Engineer: The target is a molecular chaperone from Eubacteriales, possibly just one domain: MCQGENIMEDNRREEKEALKVLTEYSPKLLKSMRNVMEELHGNRQPDTDEYLLSIIKGMNWEIQVLNGTMDYLNEIEQLIDKQAANALFVNFSKIYQKKDDEKLAEVFEKDMIPFFEKLEEVAKVKMN

The starting design is a 92-residue minibinder: PMTAEERFRARLKELGFDDDEELERRRRIQRRIVAKARRDAGSSVEDDEEAARILRPKPKTPEEAIVRLLLFNLYFNPEQLREYEEAVAELQ

In silico complex, binder last:
């Protein structure tokens, strides 16, 4: 009993720490998403593609935190719908491959930014 | 005028990739959380036919791997996850 409870308490502490770091990072990621969205909307710069890849690395980090904390985030009520998130990222991947800047900007505006804003909101509640 | 290198470095600073201590803290959390998720994973990408179609071919470039990793992380397939993470690391 004591060892099992200690492992569970250690896991919960690690989950809360990860969520706290996510909330500290999320403003930077969201600002960068808005910036690249504007660039994709007809203000493309020579380094826009490299910037986009860097933003996706930040998105991947947050999604990895979400994956590692999803059971905790959803333990009382479903705050993040895993299947809905999968559908968003399937669509993002399809649009990204088309190399259509305007459609990709729209996906950031309508799907990605709202999803990561929601994730930040949930993380702020559950990191305590 | 700002050089390309200076412009990109300013973007990395804004995105939070310029501070080695903060970046390493995020990397330590990532390693811990991914290792736990891999041990606990039980879902399969094959449960979603459209996701499986996107993920089944191996990525041809590290760029392609990065984009697929967004989708892949939610399915927790350990073997594919490692392959995509290795491809992503080659871009850093």
């Amino acid at each position: 009993m004591c060892q099992g409870e200690n492992i569970m308490e250690d896991n919960r502490r690690e989950e809360k720490e990860a969520l706290k770091v996510l909330t500290e990072y999320s403003p930077k990621l969201l600002k960068s998403m808005r910036n690249v969205m504007e660039e994709l909307h007809g203000n493309r710069q020579p380094d826009t593609d490299e910037y986009l890849l860097s933003i996706i690395k930040g998105m991947n980090w947050e999604i990895q935190v979400l994956n590692g904390t999803m059971d905790y985030l959803n333990e009382i009520e479903q705050l993040i719908d895993k299947q809905a998130a999968n559908a968003l990222f399937v669509n993002f991947s399809k649009i990204y491959q088309k190399k259509d800047d305007e459609k990709l900007a729209e996906v950031f505006e309508k799907d990605m930014i709202p999803f990561f804003e929601k994730l930040e909101e949930v993380a702020k509640v559950k990191m305590n | 005028p700002m050089t390309a290198e200076e412009r990109f470095r300013a973007r990395l600073k804004e995105l939070g990739f310029d501070d080695d201590e903060e970046l390493e803290r995020r990397r330590r959390i990532q390693r811990r959380i991914v290792a736990k998720a891999r041990r606990d994973a039980g879902s399969s990408v094959e449960d979603d036919e459209e996701a499986a179609r996107i993920l089944r071919p191996k990525p041809k470039t590290p760029e392609e791997a990065i984009v697929r990793l967004l989708l892949f992380n939610l399915y927790f397939n350990p073997e594919q996850l490692r392959e995509y993470e290795e491809a992503v690391a080659e871009l850093q």

What is the site like?

Analyst: It is mostly helical. The target offers nonpolar surfaces around Tyr25, Ile55 and Trp61 and around Ile63, Phe89 and Phe92, along with acidic residues such as Glu15, Glu39, Asp47 and Asp71. All structures and outcomes here come from computation, with no experimental measurement.

Engineer: What happens with binder phenylalanine 17 to methionine, alanine 37 to arginine and leucine 71 to isoleucine?

Analyst: The combination is predicted to be advantageous and becomes the template, the design that further substitutions build on. In helix 2, Arg37 reaches target Asn67 and Gly68, where alanine had no lasting contact. Loop residue Met17 keeps target Lys57 but loses Ser54, and Ile71 retains target Phe89 and Val90. Arginine's reach may help, though its effect is not isolated.

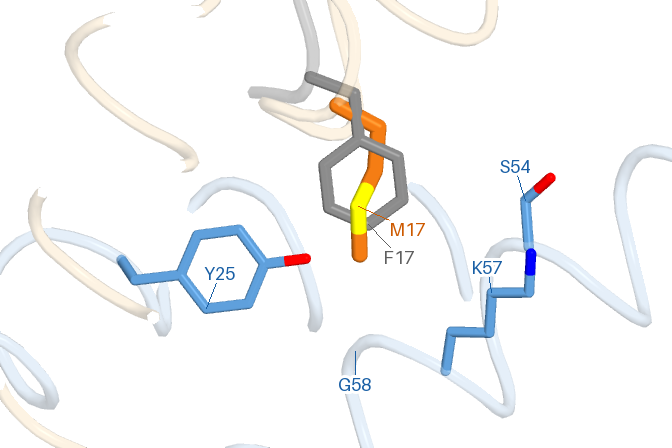
Phenylalanine 17 to methionine, with the old side chain gray, the new one orange, and target Tyr25, Ser54, Lys57 and Gly58 blue. Each close-up shows one of several predicted models, with close polar atoms joined by dashes; the text counts only contacts that most of the models share.

Engineer: And glutamate 14, glycine 16 and lysine 36, each to glutamine?

Analyst: That candidate scores below the template. Gln14 and Gln16 pick up target Lys31 and Lys28, respectively. However, neutral Gln36 gives up lysine's salt bridge to target Glu15 and hydrogen bond to the Gly68 backbone. Which substitution is responsible is unclear.

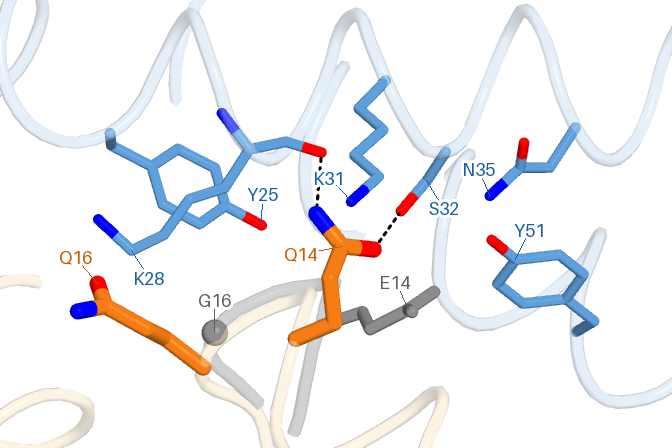
Glutamate 14 and glycine 16 to glutamine, near target Tyr25, Lys28 and Lys31.

Engineer: What about arginine 7 to threonine, arginine 11 to phenylalanine and isoleucine 29 to serine?

Analyst: Predicted affinity is far lower, and the binder cannot be placed reliably. In the template, both helix 1 arginines pair with target Asp47, Arg11 also pairs with target Glu39, and Ile29 lies against target Ala18, Val21 and Trp61. Removing complementary charges and nonpolar packing together probably costs too much.

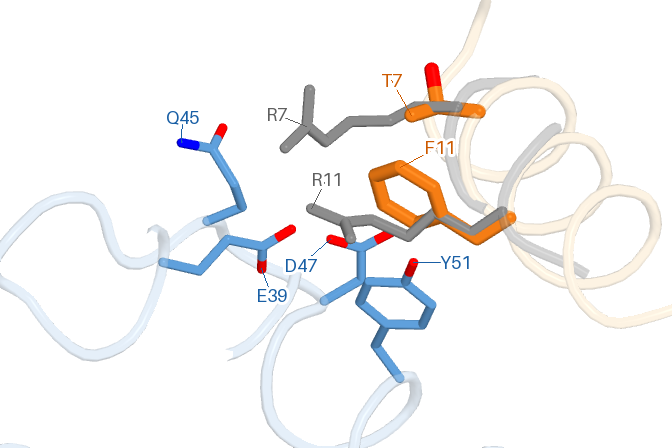
Arginine 11 to phenylalanine and arginine 7 to threonine, with target Glu39, Gln45, Asp47 and Tyr51.

Engineer: How do aspartate 47 to glutamate, valine 67 to phenylalanine and leucine 74 to lysine fare?

Analyst: They are predicted to be tolerated, without a gain, so the template stays. Binder residue 47 loses its salt bridge to target Lys82, while the two helix 4 positions lose their packing on target Ile63, Phe89, Phe92 and Tyr96. The contacts do not explain the level result.

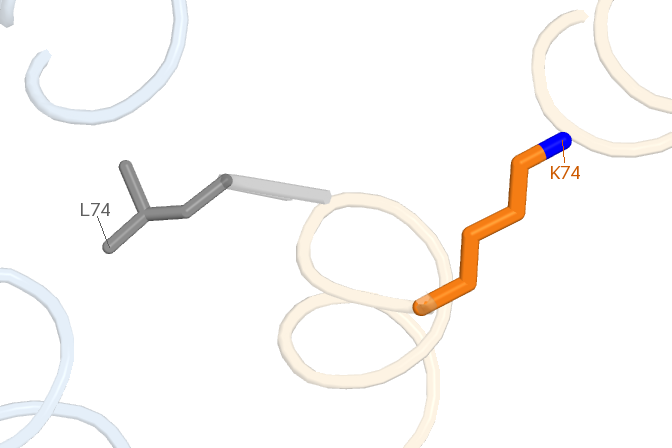
Leucine 74 to lysine, with the old binder overlaid on the new pose and no target residue near enough to draw.

Engineer: Take methionine 17 to leucine, lysine 36 to alanine and asparagine 73 to serine.

Analyst: Together they are predicted to be damaging. Leu17 trades target Lys57 for Ser54, and Ala36 cannot pair with target Glu15. In helix 4, the shorter Ser73 still touches target Gln64 but loses the hydrogen bond to it and the contact with Ile63. The cost cannot be assigned to one position.

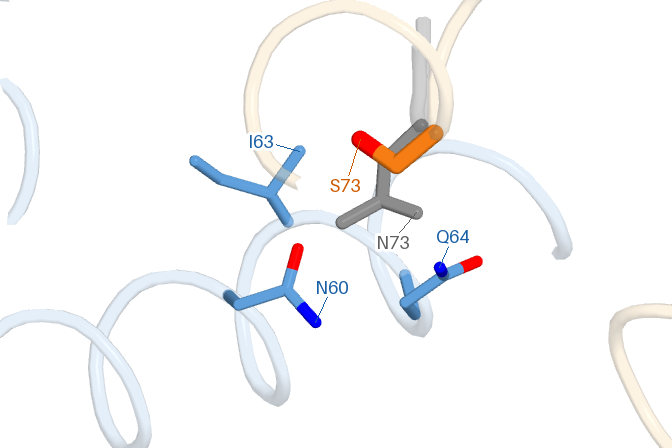
Asparagine 73 to serine, beside target Asn60, Ile63 and Gln64.

Engineer: What follows from arginine 26 to valine and leucine 74 to phenylalanine?

Analyst: This candidate scores far below the template. In helix 2, Arg26 rests on target Tyr25 and Trp61, with a backbone hydrogen bond to the latter; valine keeps only the Trp61 packing. Phe74 adds target Leu66 and Met70 but loses Asn86. Valine may be too short to span the aromatic pair, and phenylalanine may fit poorly despite its wider reach.

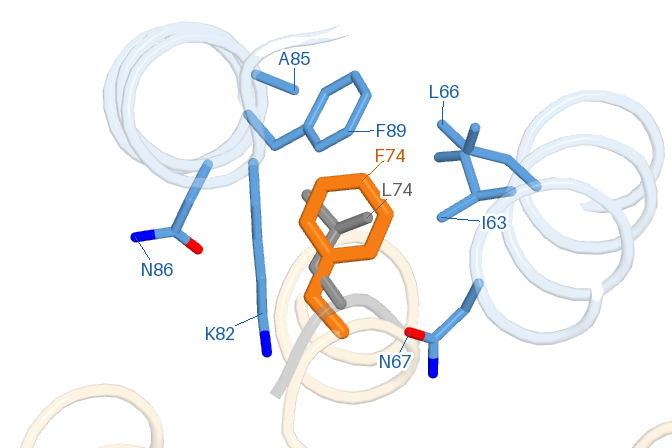
Leucine 74 to phenylalanine, among target Ile63, Leu66, Lys82 and Phe89.

Engineer: And isoleucine 29 to leucine with glutamine 30 to alanine?

Analyst: Predicted affinity is higher, and both enter the template. Leu29 keeps target Ala18 and Val21 while leaving Glu17 and Trp61. Ala30 touches target Gln64 without glutamine's hydrogen bond. Farther along helix 2, Ile33 gains target Glu14 and Glu15, and Val34 gains target Asn67. Leucine and alanine both favor helices, so this helix may settle better.

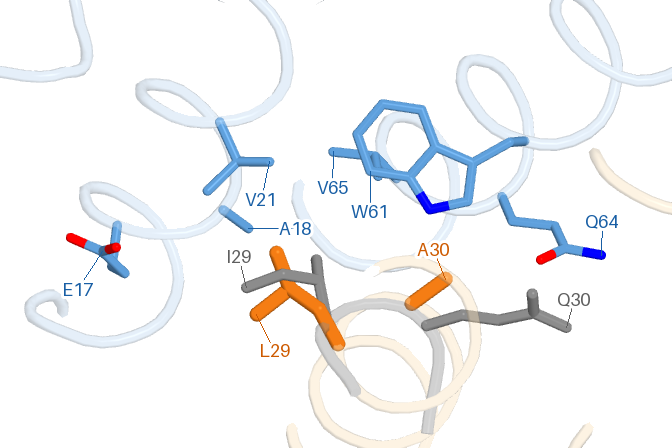
Isoleucine 29 to leucine and glutamine 30 to alanine, with target Ala18, Val21, Trp61 and Gln64.

Engineer: What about leucine 29 back to isoleucine, isoleucine 33 to valine and lysine 36 to alanine?

Analyst: The candidate scores about level with the template and is not adopted. Ile29 and Val33 keep their predecessors' partners, as suits similar aliphatic side chains. Ala36 loses the bonds to target Glu15 and Asn11, while binder Asp40 gains a hydrogen bond to that asparagine. The lysine appears dispensable in this setting.

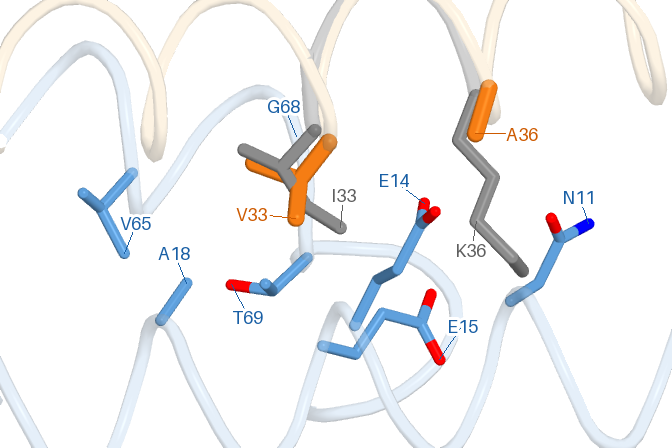
Isoleucine 33 to valine and lysine 36 to alanine, near target Asn11, Glu14, Glu15 and Ala18.

Engineer: Consider aspartate 40 to glutamate, glutamate 64 to methionine and isoleucine 66 to leucine.

Analyst: Predicted affinity is essentially unchanged, and so the template stands. Glu40 leaves a negative charge beside target Glu15. In helix 4, Met64 adds target Tyr96, and Leu66 extends from target Ile56 to Lys57 and Leu53, with no evident net benefit.

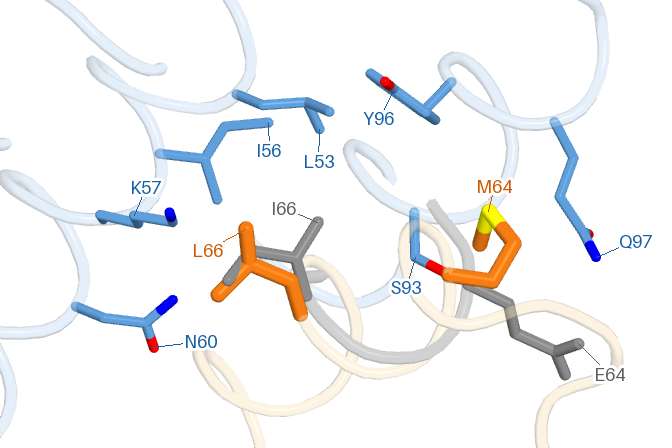
Isoleucine 66 to leucine and glutamate 64 to methionine, with target Leu53, Ile56, Lys57 and Tyr96.

Engineer: How about glutamate 14 to lysine, leucine 74 to methionine and phenylalanine 76 to isoleucine?

Analyst: That set is predicted to be damaging. Lys14 finds no steady partner, and neighboring Leu15 loses its backbone hydrogen bond to target Tyr25. Met74 exchanges target Ala85 and Asn86 for Leu66, Met70 and Lys82. Loop residue Ile76 keeps its backbone bond to target Asn67 but loses Gln64. Shape may matter here as well as hydrophobicity.

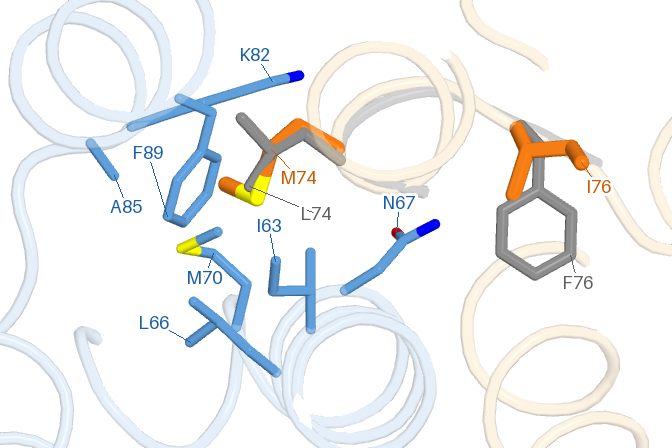
Leucine 74 to methionine and phenylalanine 76 to isoleucine, near target Ile63, Asn67, Met70 and Phe89.

Engineer: And glutamate 14 to aspartate, methionine 17 to phenylalanine and lysine 36 to glutamine?

Analyst: These are predicted to be tolerated, but are not carried forward. Binder residue 14 remains peripheral, and Phe17 covers target Ser54 and Gly58 as well as Lys57. Gln36 keeps the hydrogen bond to target Asn11, shedding both the attraction to Glu15 and the like-charge encounter with Arg12. Those changes may offset each other.

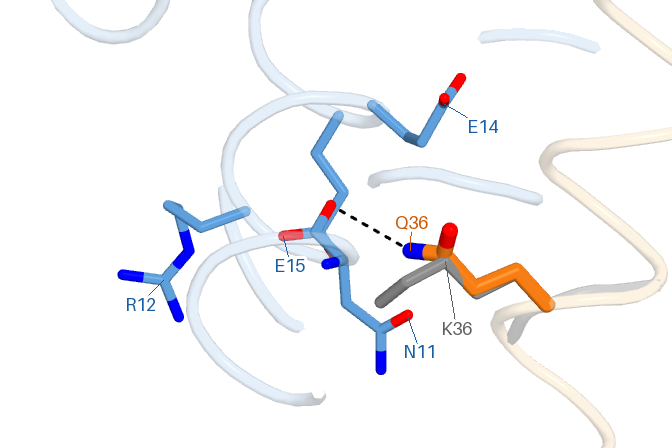
Lysine 36 to glutamine, beside target Asn11, Arg12, Glu14 and Glu15.

Engineer: What comes of glycine 16 to proline, valine 67 to isoleucine and leucine 74 to phenylalanine?

Analyst: Predicted affinity is lower. Pro16 presses against target Tyr25, Leu29, Ser54 and Ile55, while binder Phe8 loses target Glu50 and Tyr51, suggesting that a stiffer loop shifts helix 1. Ile67 swaps target Phe92 for Ile56, and Phe74 adds target Lys82. Extra contacts need not mean a better fit.

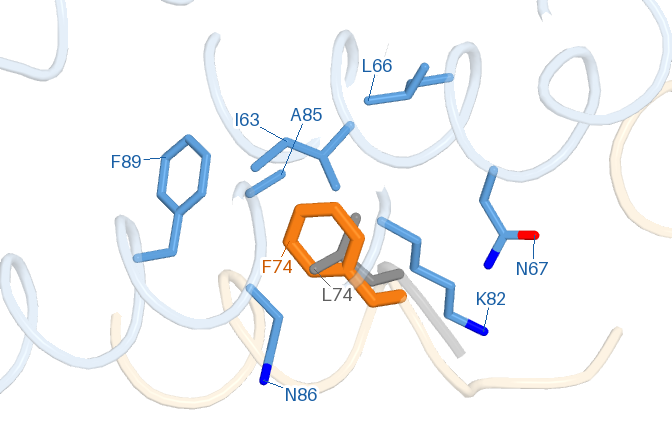
Leucine 74 to phenylalanine, with target Ile63, Lys82, Asn86 and Phe89.

Engineer: What about arginine 26 to alanine and leucine 70 to phenylalanine?

Analyst: The pair is predicted to be severely damaging. Like valine, Ala26 loses target Tyr25 and the backbone hydrogen bond to Trp61. In helix 4, Phe70 trades target Phe92 for Ile63. Another large drop points toward binder Arg26, although the bulkier ring could contribute.

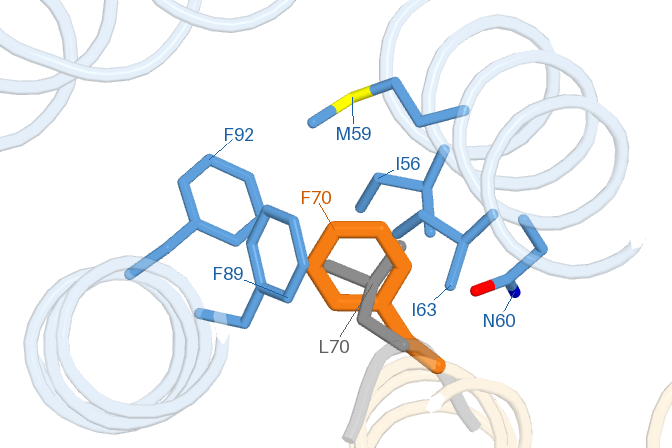
Leucine 70 to phenylalanine, among target Met59, Asn60, Ile63, Phe89 and Phe92.

Engineer: Take isoleucine 33 to phenylalanine, aspartate 47 to tryptophan and leucine 70 to valine.

Analyst: This candidate scores below the template. Phe33 reaches target Val65 and Thr69, but its helix 2 neighbors lose contacts, perhaps displaced by the ring. Trp47 cannot form the salt bridge to target Lys82, and the smaller Val70 gains target Ile63 but no longer reaches Met59 or Phe92.

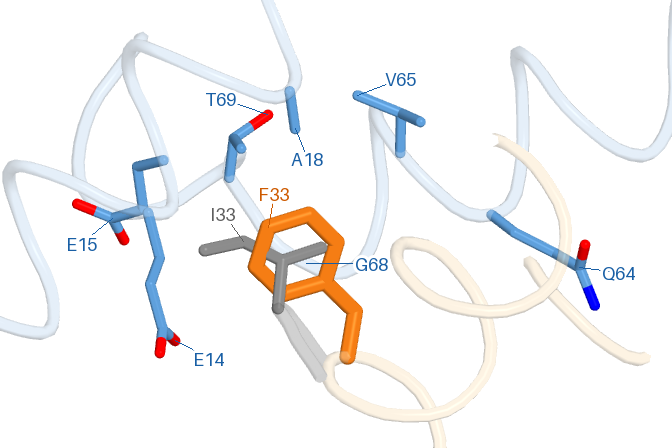
Isoleucine 33 to phenylalanine, near target Glu15, Ala18, Val65 and Thr69.

Engineer: And arginine 25 to valine, arginine 26 to leucine and phenylalanine 76 to tyrosine?

Analyst: Predicted affinity is much lower. Binder Arg25 has little contact to lose. Leu26 touches target Val21 and Tyr25 but abandons Trp61, and Tyr76 loses target Gln64 and the backbone bond to Asn67. Nonpolar bulk alone seems unable to replace arginine across both aromatic rings.

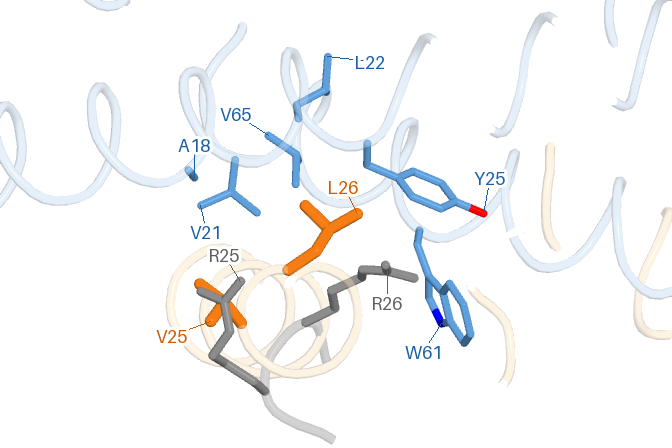
Arginine 26 to leucine and arginine 25 to valine, with target Val21, Tyr25 and Trp61.

Engineer: How do arginine 11 to lysine, leucine 15 to tyrosine and arginine 37 to tyrosine compare?

Analyst: They score far below the template. Lys11 preserves the salt bridges to target Glu39 and Asp47, so the other substitutions look likelier causes. In helix 1, Tyr15 loses target Leu29 and the backbone bond to Tyr25. Tyr37 keeps only target Gly68, forfeiting the Asp71 salt bridge and the hydrogen bonds to Asn67.

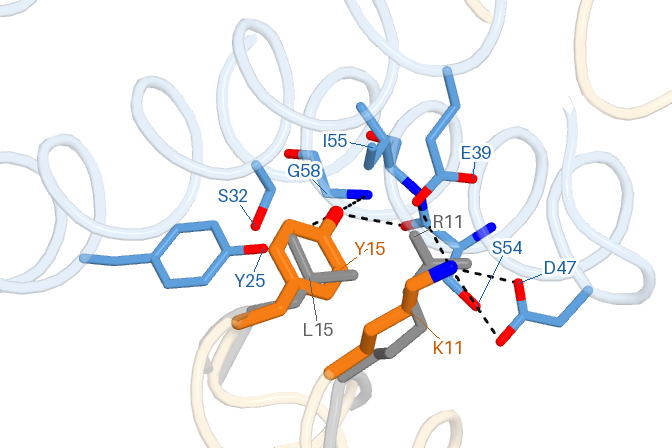
Leucine 15 to tyrosine and arginine 11 to lysine, near target Tyr25, Glu39, Asp47 and Ile55.

Engineer: What about isoleucine 33 to histidine, alanine 41 to aspartate and phenylalanine 76 to glutamine?

Analyst: This combination is predicted to be damaging. His33 loses target Ala18, Asp41 lacks alanine's glancing contact with target Asp71, and Gln76 lets go of target Gln64 and Asn67. Polar side chains may be poor replacements for the nonpolar packing at binder positions 33 and 76.

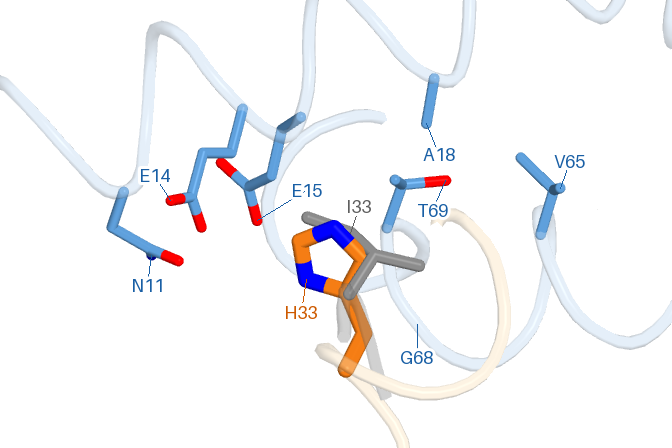
Isoleucine 33 to histidine, beside target Glu14, Glu15, Ala18 and Gly68.

Engineer: Consider arginine 27 to phenylalanine, aspartate 47 to lysine and leucine 74 to histidine.

Analyst: Predicted affinity is lower. Binder residue 27 only grazes target Trp61 either way. Reversing the charge at position 47 in helix 3 removes the salt bridge to target Lys82. His74 touches just that lysine, leaving target Ile63, Ala85, Asn86 and Phe89, a largely nonpolar patch that leucine covers.

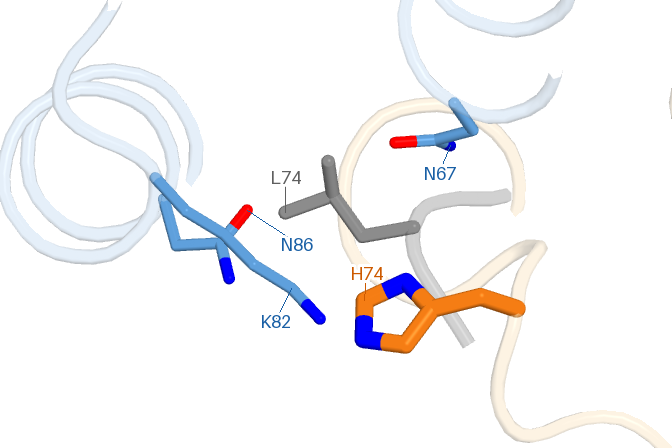
Leucine 74 to histidine, with the old binder overlaid on the new pose, near target Asn67, Lys82 and Asn86.

Engineer: And phenylalanine 8 to methionine, glutamate 63 to aspartate and asparagine 73 to serine?

Analyst: The candidate scores above the template and replaces it. Met8 keeps target Asp47, Glu50 and Tyr51. Asp63 moves from target Tyr96 to Leu53, and binder Ile66 gains target Lys57. Ser73 loses the hydrogen bonds to target Asn60 but keeps those to Gln64 and Asn67. Shorter side chains may seat helix 4 better, though Ser73 also appears in a lower-scoring candidate and earns no separate credit.

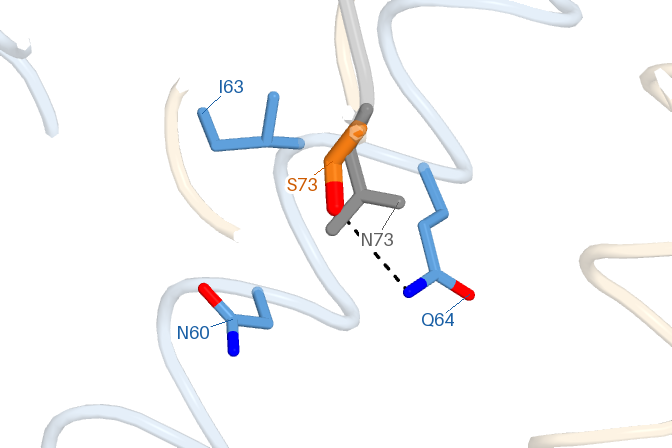
Asparagine 73 to serine, with target Asn60, Ile63 and Gln64.

Engineer: Which design is best overall?

Analyst: That last candidate, with predicted affinity far higher than at the start. It carries Met8, Met17, Leu29, Ala30, Arg37, Asp63, Ile71 and Ser73: PMTAEERMRARLKELGMDDDEELERRRRLARRIVAKRRRDAGSSVEDDEEAARILRPKPKTPDEAIVRLLIFSLYFNPEQLREYEEAVAELQ

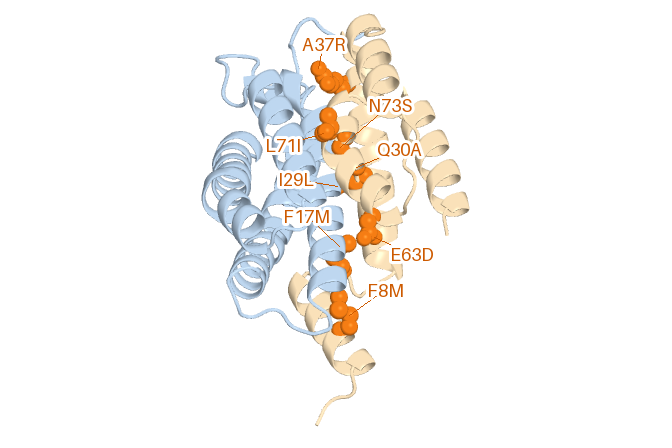
The final complex, with the target pale blue, the binder pale orange and side chains that differ from the start as orange spheres.

Engineer: What does this target want from a binder?

Analyst: The substitutions come in groups, so individual preferences are inferences. In helix 1, the predictions favor positive charges at 7 and 11, facing target Asp47 and Glu39, and leucine at 15. In helix 2, they favor Arg26 across target Tyr25 and Trp61, aliphatic residues at 29 and 33, and Arg37 reaching target Asn67 and Asp71. Along helix 4, medium-sized aliphatic side chains at 66, 67, 70, 71 and 74 suit the target surface around Ile56, Ile63, Phe89 and Phe92, followed by binder Phe76 in the loop.

Binder positions 17 and 36 appear more permissive. The predictions disfavor replacing Arg26, stripping the helix 1 charges, and placing rings at 15, 33, 37, 70 or 74, even where a ring touches more of the target.